A histidine on one helix marks this site on RuvC, the bacterial nuclease that resolves Holliday junctions. Nearby lie another histidine and a loop carrying isoleucine and arginine.

The target sequence is: MIRVMGIDPGSVVTGYGVIETDGIRSFHLANGHLRLAGGSFVERLGDVHRRLAALLDEWQPAEVAVEEVFISNNAMSALKLGQARGAVITAVVARDIPVSEYAARQVKQVVTGTGGAAKSQVQRMICSHLAIAEPLQSDAADGLAVALCHAHSRTANRLAAAAGSGARVGRRRGGRGSGRGLRR

The starting minibinder is: QNYIEIHYEESDGRSLRELIRDAAEEALRNPGAGNVQVRVRKDDGSIEVLTLYVPNEAVARAYLRLAEQ

Backbone model:
């Protein structure tokens, strides 16, 4: 079993989910969201960094998965999202935790079997995978979806590699924690 | 369809290997399935869930080899 934290960065709200998994069975440990309110945008970036750092210290995930940003047609919103994502990733990388990134379509494909799934379908499948009976907050559900995507993609990639297949799922970036990450 | 459920009860006595084998075989019978979920109802009424993410035939066959160990 390994502990995975999934993170869905947002310029206003960042969602997260924590699971333990062996790649076939996954168990929910935590979920939540970090709402960025008050102060200047710069102050809010510092706040998200510190609050995520506290979560990382609390849960001590072995691996972190982060959703790739969706490019907005609003340039200012895209810049703010990029800055918020940077605050998240630096908190993780500073702890030498390996980071993997997944496109939104990949997350949907792995969690539901279709890249075009509606958000409600993704939420239902998360609850199904994790045997959660209660409603999830939307951003927290997105965090759990990223964690599950990582758990299943990691296993499928390892099995494909063992079989000599060329197929790969997801993109990996190196970390410096218990081992060195791979580079492209 | 990109989602398959297989249901068992704990009293069926299926081992983890048998559950994985059954799921992988079902994935092979339904090309293009993304997930095969095995749900086992425990005696206390809770549900244990196993998920095989099967993006292609090679991964399905790798699960079969794993189940044979």

All structures and outcomes here are model predictions, untested by experiment. Each candidate is made from, and compared with, the best design so far, called the template. Substitutions are always in the binder.

## Position 16

What does L16Y do in the binder's first helix? Predicted affinity is higher. Leucine only grazes target R25, whereas tyrosine lies against target I24 and R25 and hydrogen-bonds to D22. Binder E48 also gains a salt bridge to R25. The longer, hydroxyl-tipped side chain seems to suit this partly greasy, partly charged loop. L16Y enters the template.

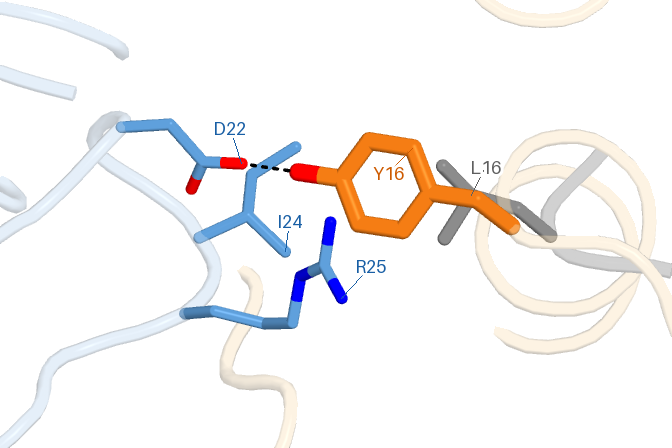
L16Y beside target D22, I24 and R25, with the old side chain gray, the new one orange and target residues blue. In every panel, a dashed line is a polar contact in that particular model; the text counts only contacts that most of the models share.

## Position 35

How does N35I fare in the second strand? Computed binding goes up sharply. Asparagine's hydrogen bond to the backbone of target V110 gives way to isoleucine's contacts with V111, T112 and G113, and the binder shifts. Nonpolar contact is apparently worth more here than that bond. N35I is kept.

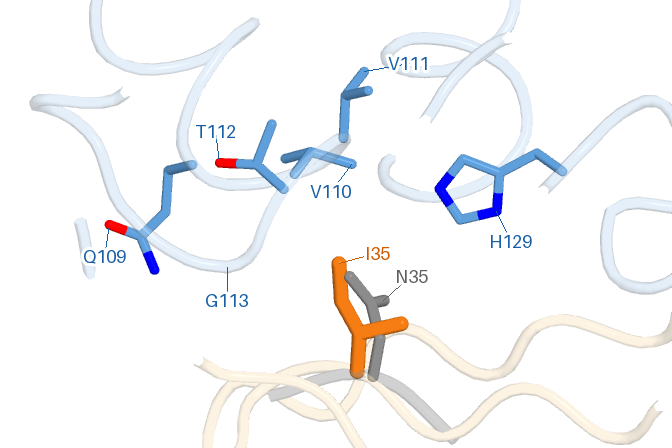
N35I with target residues Q109 to G113 and H129.

## Positions 53 and 65

What follows from Y53K, in the third strand, with R65K, in the second helix? Predicted affinity is much lower, so both are dropped. Lysine keeps tyrosine's target neighbors V110, H152 and A156 and adds a hydrogen bond to S153, but the binder moves and its I35 loses target T112 and G113. Neither residue at 65 makes steady contact. Replacing a ring with a charge is the likelier cause, though the pair is not separated.

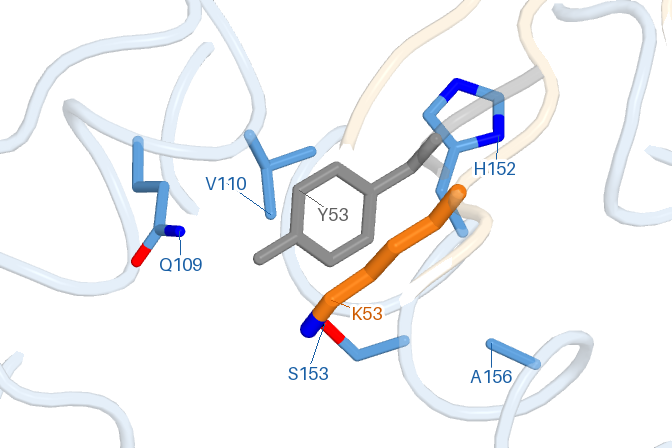
Y53K with target Q109, V110, H152, S153 and A156.

## Position 51

What is the effect of T51A in the third strand? It is predicted to be strongly deleterious and is discarded. Alanine retains the backbone pairing with target I24 and contact with H152, but loses threonine's hydrogen bond and close fit to H129. That histidine probably needs the hydroxyl, the bulk or both.

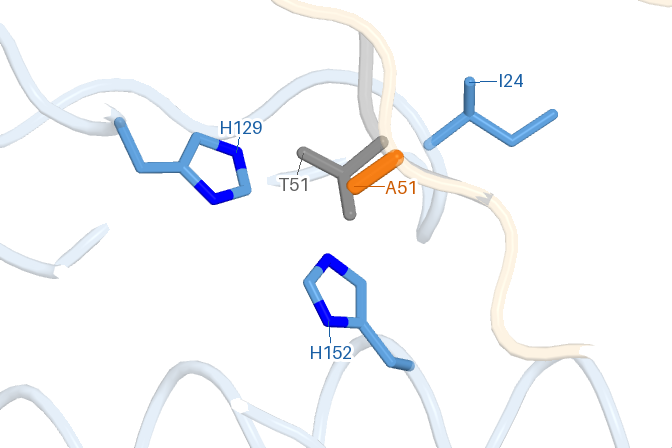
T51A with target I24, H129 and H152.

## Position 49

How does the third strand respond to V49L? Computed binding goes down steeply, and valine stays. Leucine still touches target H129, but the binder shifts: its Y16 leaves target I24, and its Q37 and R39 lose hydrogen bonds to target S128. The extra bulk may pry the neighbors away.

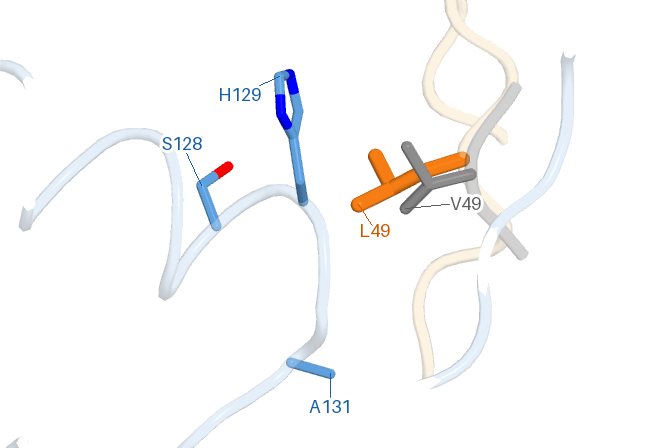
V49L with target S128, H129 and A131.

## Position 55

What about P55D, in the loop after the third strand? The candidate is predicted to bind more weakly and is set aside. Proline brushes target A156, while aspartate finds no steady partner. As the binder moves, its Y53 loses target H152 and its V59 loses A156. Proline's rigidity may hold these neighbors in place.

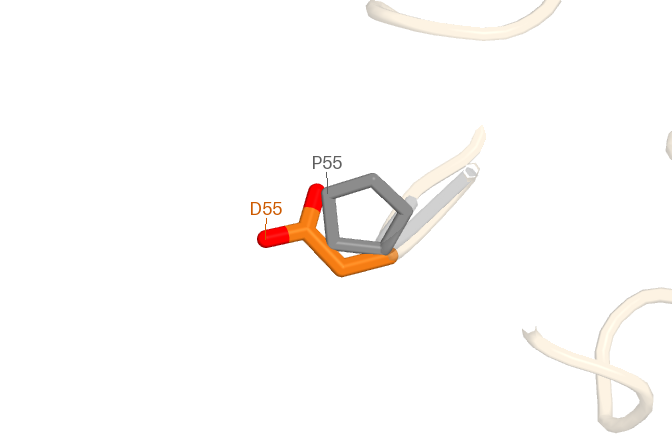
P55D, with the old binder overlaid on the new pose and no target residue near enough to draw.

## Position 48

What does E48D change in the third strand? It is predicted to be neutral, and the template stands. The shorter aspartate loses glutamate's salt bridge and hardly reaches target R25, while binder Y16 slips off target I24. The salt bridge seems to contribute little.

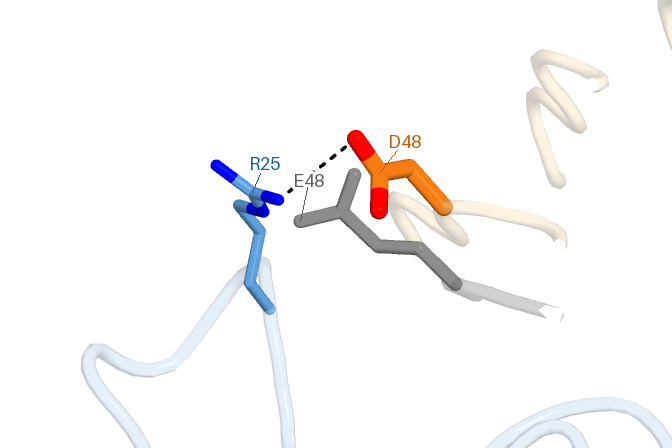
E48D with target R25.

## Position 49 again

How does V49I compare with the template? Predicted affinity is lower, so it is not adopted. Isoleucine meets target A131 instead of H129. The binder shifts, losing the hydrogen bond from its Q37 to target H129 and the contact of its Y16 with target I24. Even with valine's branching preserved, an extra carbon appears to be too much.

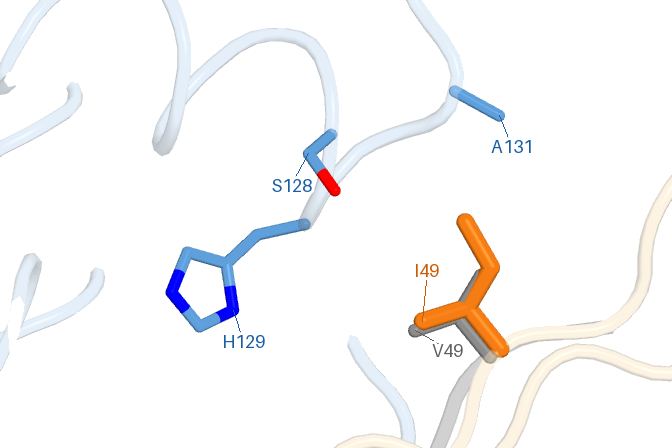
V49I with target S128, H129 and A131.

## Position 51 again

What happens with T51L? The predicted effect is strongly negative, and threonine remains. Leucine keeps the backbone pairing with target I24, touches H129 and H152, and gains a backbone hydrogen bond to H152. However, it cannot hydrogen-bond to H129, and in the shifted pose binder Q37 loses its bonds to target S128 and H129. Together with alanine, this suggests that both threonine's hydroxyl and its modest size matter.

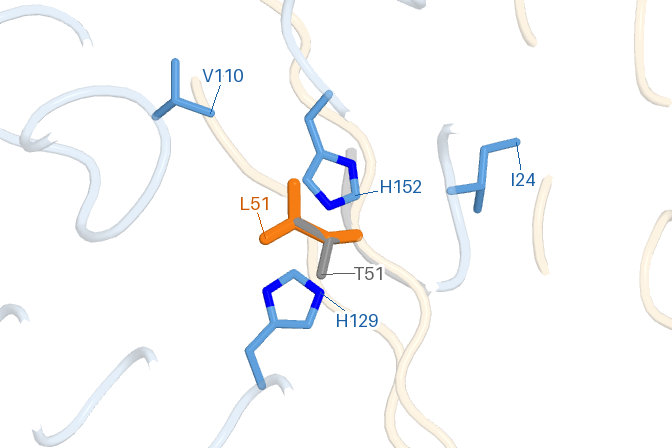
T51L with target I24, V110, H129 and H152.

## Position 39

What does R39H do in the second strand? Computed binding goes down, so arginine is retained. Arginine hydrogen-bonds to both the backbone and side chain of target S128, which histidine only skims. Histidine is probably too short to supply those bonds.

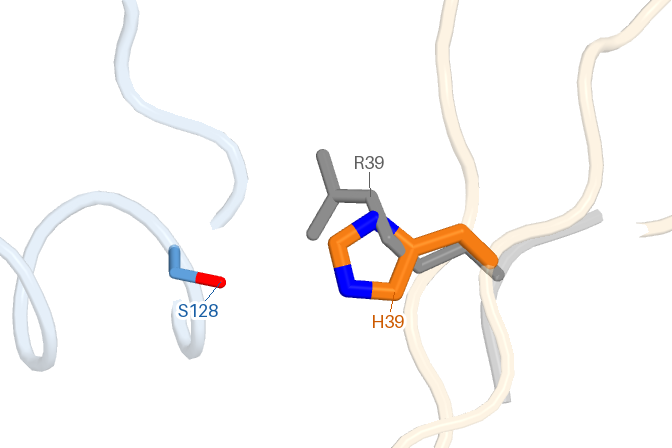
R39H with target S128.

## Positions 35 and 50

How does I35W fare alongside L50I, in the third strand? The candidate is predicted to bind far more weakly, and neither is kept. Tryptophan holds target V111 and hydrogen-bonds to the V110 backbone, but trades T112 and G113 for M125 and H129. Position 50 still touches target I24 and R25, yet binder I20 and E48 lose their respective contact and salt bridge there. The ring may be too large, but either substitution could be responsible.

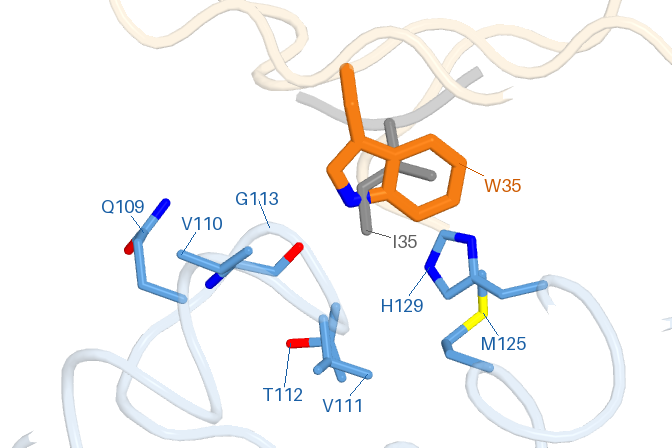
I35W with target Q109 to G113, M125 and H129.

## Position 63

What comes of Y63W in the second helix? Predicted affinity is about the same, and tyrosine stays. Either ring rests against target I24, T155 and L159, although with tryptophan binder V59 loses target A156. This patch seems to accept a larger aromatic without rewarding it.

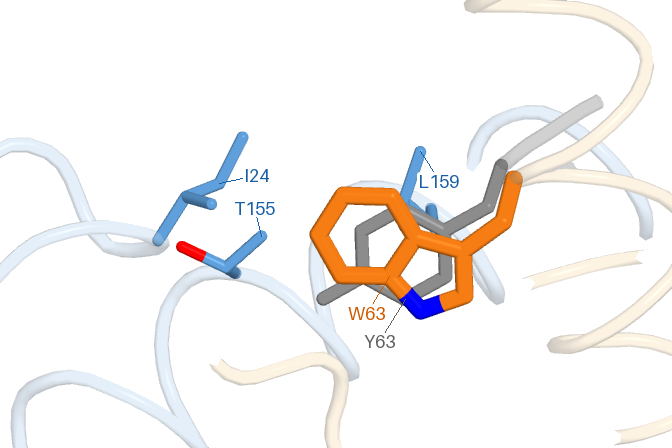
Y63W with target I24, T155 and L159.

## Positions 37 and 62

What results from Q37M, in the second strand, with A62G, in the second helix? The pair is predicted to be beneficial, and both join the template. Methionine lies along target S128 and H129, where glutamine made hydrogen bonds. Glycine gives up most of alanine's contact with target L159, and binder R39 keeps only its bond to the backbone of target S128. Methionine's nonpolar fit is a plausible explanation, but neither substitution is tested alone.

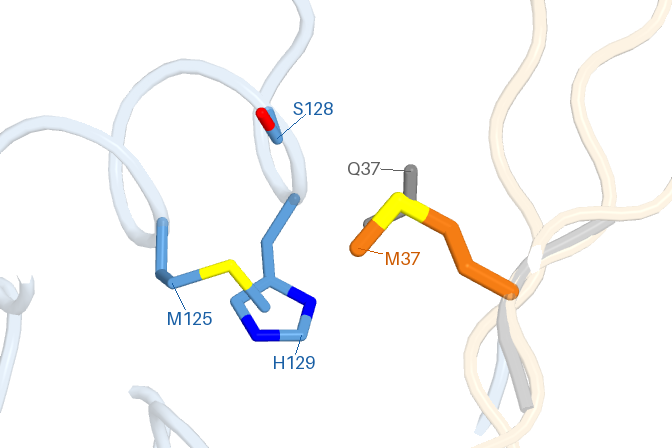
Q37M with target M125, S128 and H129.

## Positions 48 and 53

What do E48K and Y53N do together? Computed binding goes down, and the template is unchanged. Lysine loses the salt bridge and all steady contact with target R25, whose charge may repel it. Asparagine touches target H152 but abandons V110 and A156. The loss again fits a preference for tyrosine at 53, though the causes cannot be disentangled.

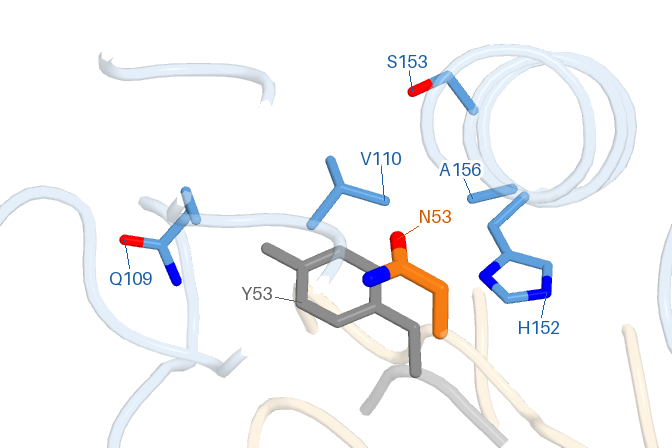
Y53N with target Q109, V110, H152, S153 and A156.

## Position 48 again

What does E48Q do alone? The predicted effect is negligible, and glutamate stays. Uncharged glutamine forms no salt bridge and only glances off target R25. As with aspartate, the bridge looks dispensable.

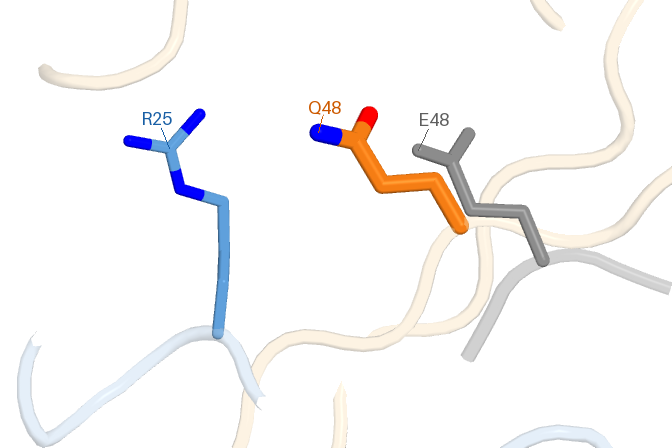
E48Q with target R25.

## Positions 49 and 50

How does V49I behave when paired with L50K? Predicted affinity is much lower, so both are rejected. Position 49 loses steady contact, and lysine leaves leucine's place against target I24 and R25, coming only faintly near Q109 and G113. In the altered pose, binder Y16, M37 and R39 lose interactions with target D22, H129 and S128, respectively. V49I alone was already unfavorable on the earlier template, and a positive charge beside target R25 may compound it.

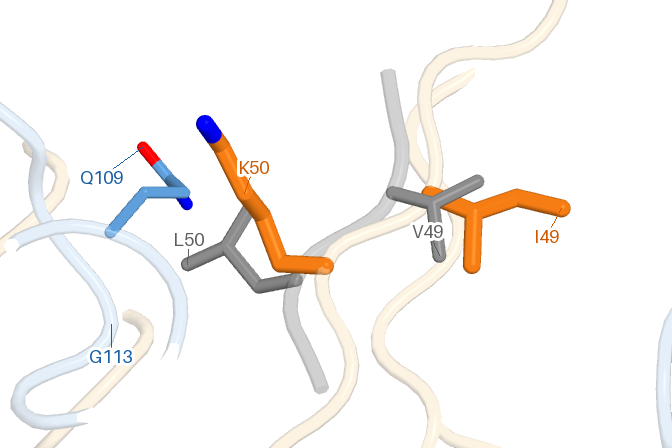
V49I and L50K with target Q109 and G113, the old binder overlaid on the new pose.

## Position 33

What does A33V do in the loop before the second strand? Computed binding is essentially unchanged, and alanine stays. Neither side chain makes steady contact with the target, which probably explains the indifference.

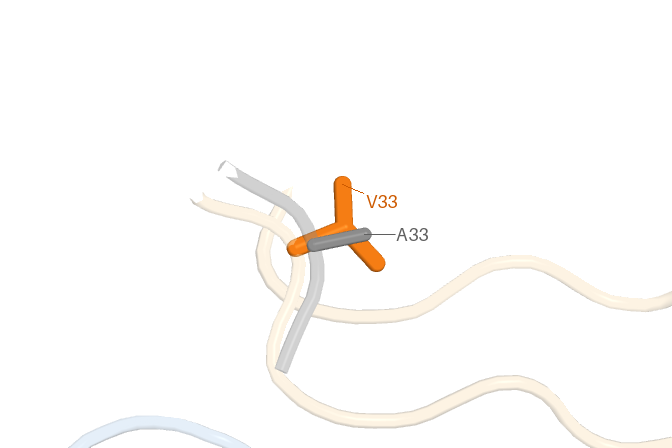
A33V, with no target residue close enough to show.

## What the target favors

The best design carries L16Y, N35I, Q37M and A62G. It is predicted to bind much more tightly than the starting minibinder, with a confidently modelled interface.

Its sequence is: QNYIEIHYEESDGRSYRELIRDAAEEALRNPGAGIVMVRVRKDDGSIEVLTLYVPNEAVARGYLRLAEQ

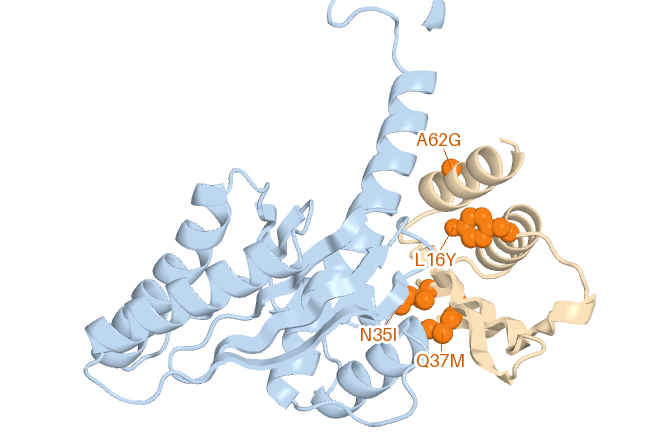
The whole complex, with the target pale blue, the binder pale orange and side chains that differ from the start as orange spheres.

The predictions favor a binder strand that pairs with the backbone of target I24 and presents compact side chains to H129: threonine at 51 for its hydrogen bond, and valine at 49. They favor isoleucine at 35 against target T112 and G113, tyrosine at 16 across target D22, I24 and R25, and arginine at 39 reaching target S128. Proline suits 55, and either tyrosine or tryptophan suits 63. Evidence from paired substitutions only also points to tyrosine at 53, leucine at 50 and methionine at 37, the last accompanied by glycine at 62.

Position 33 accepts valine, and 48 can forgo its salt bridge. The predictions argue against enlarging 49, removing the hydroxyl at 51, shortening 39 or putting aspartate at 55, and more tentatively against tryptophan at 35 or lysine at 48, 50 or 53.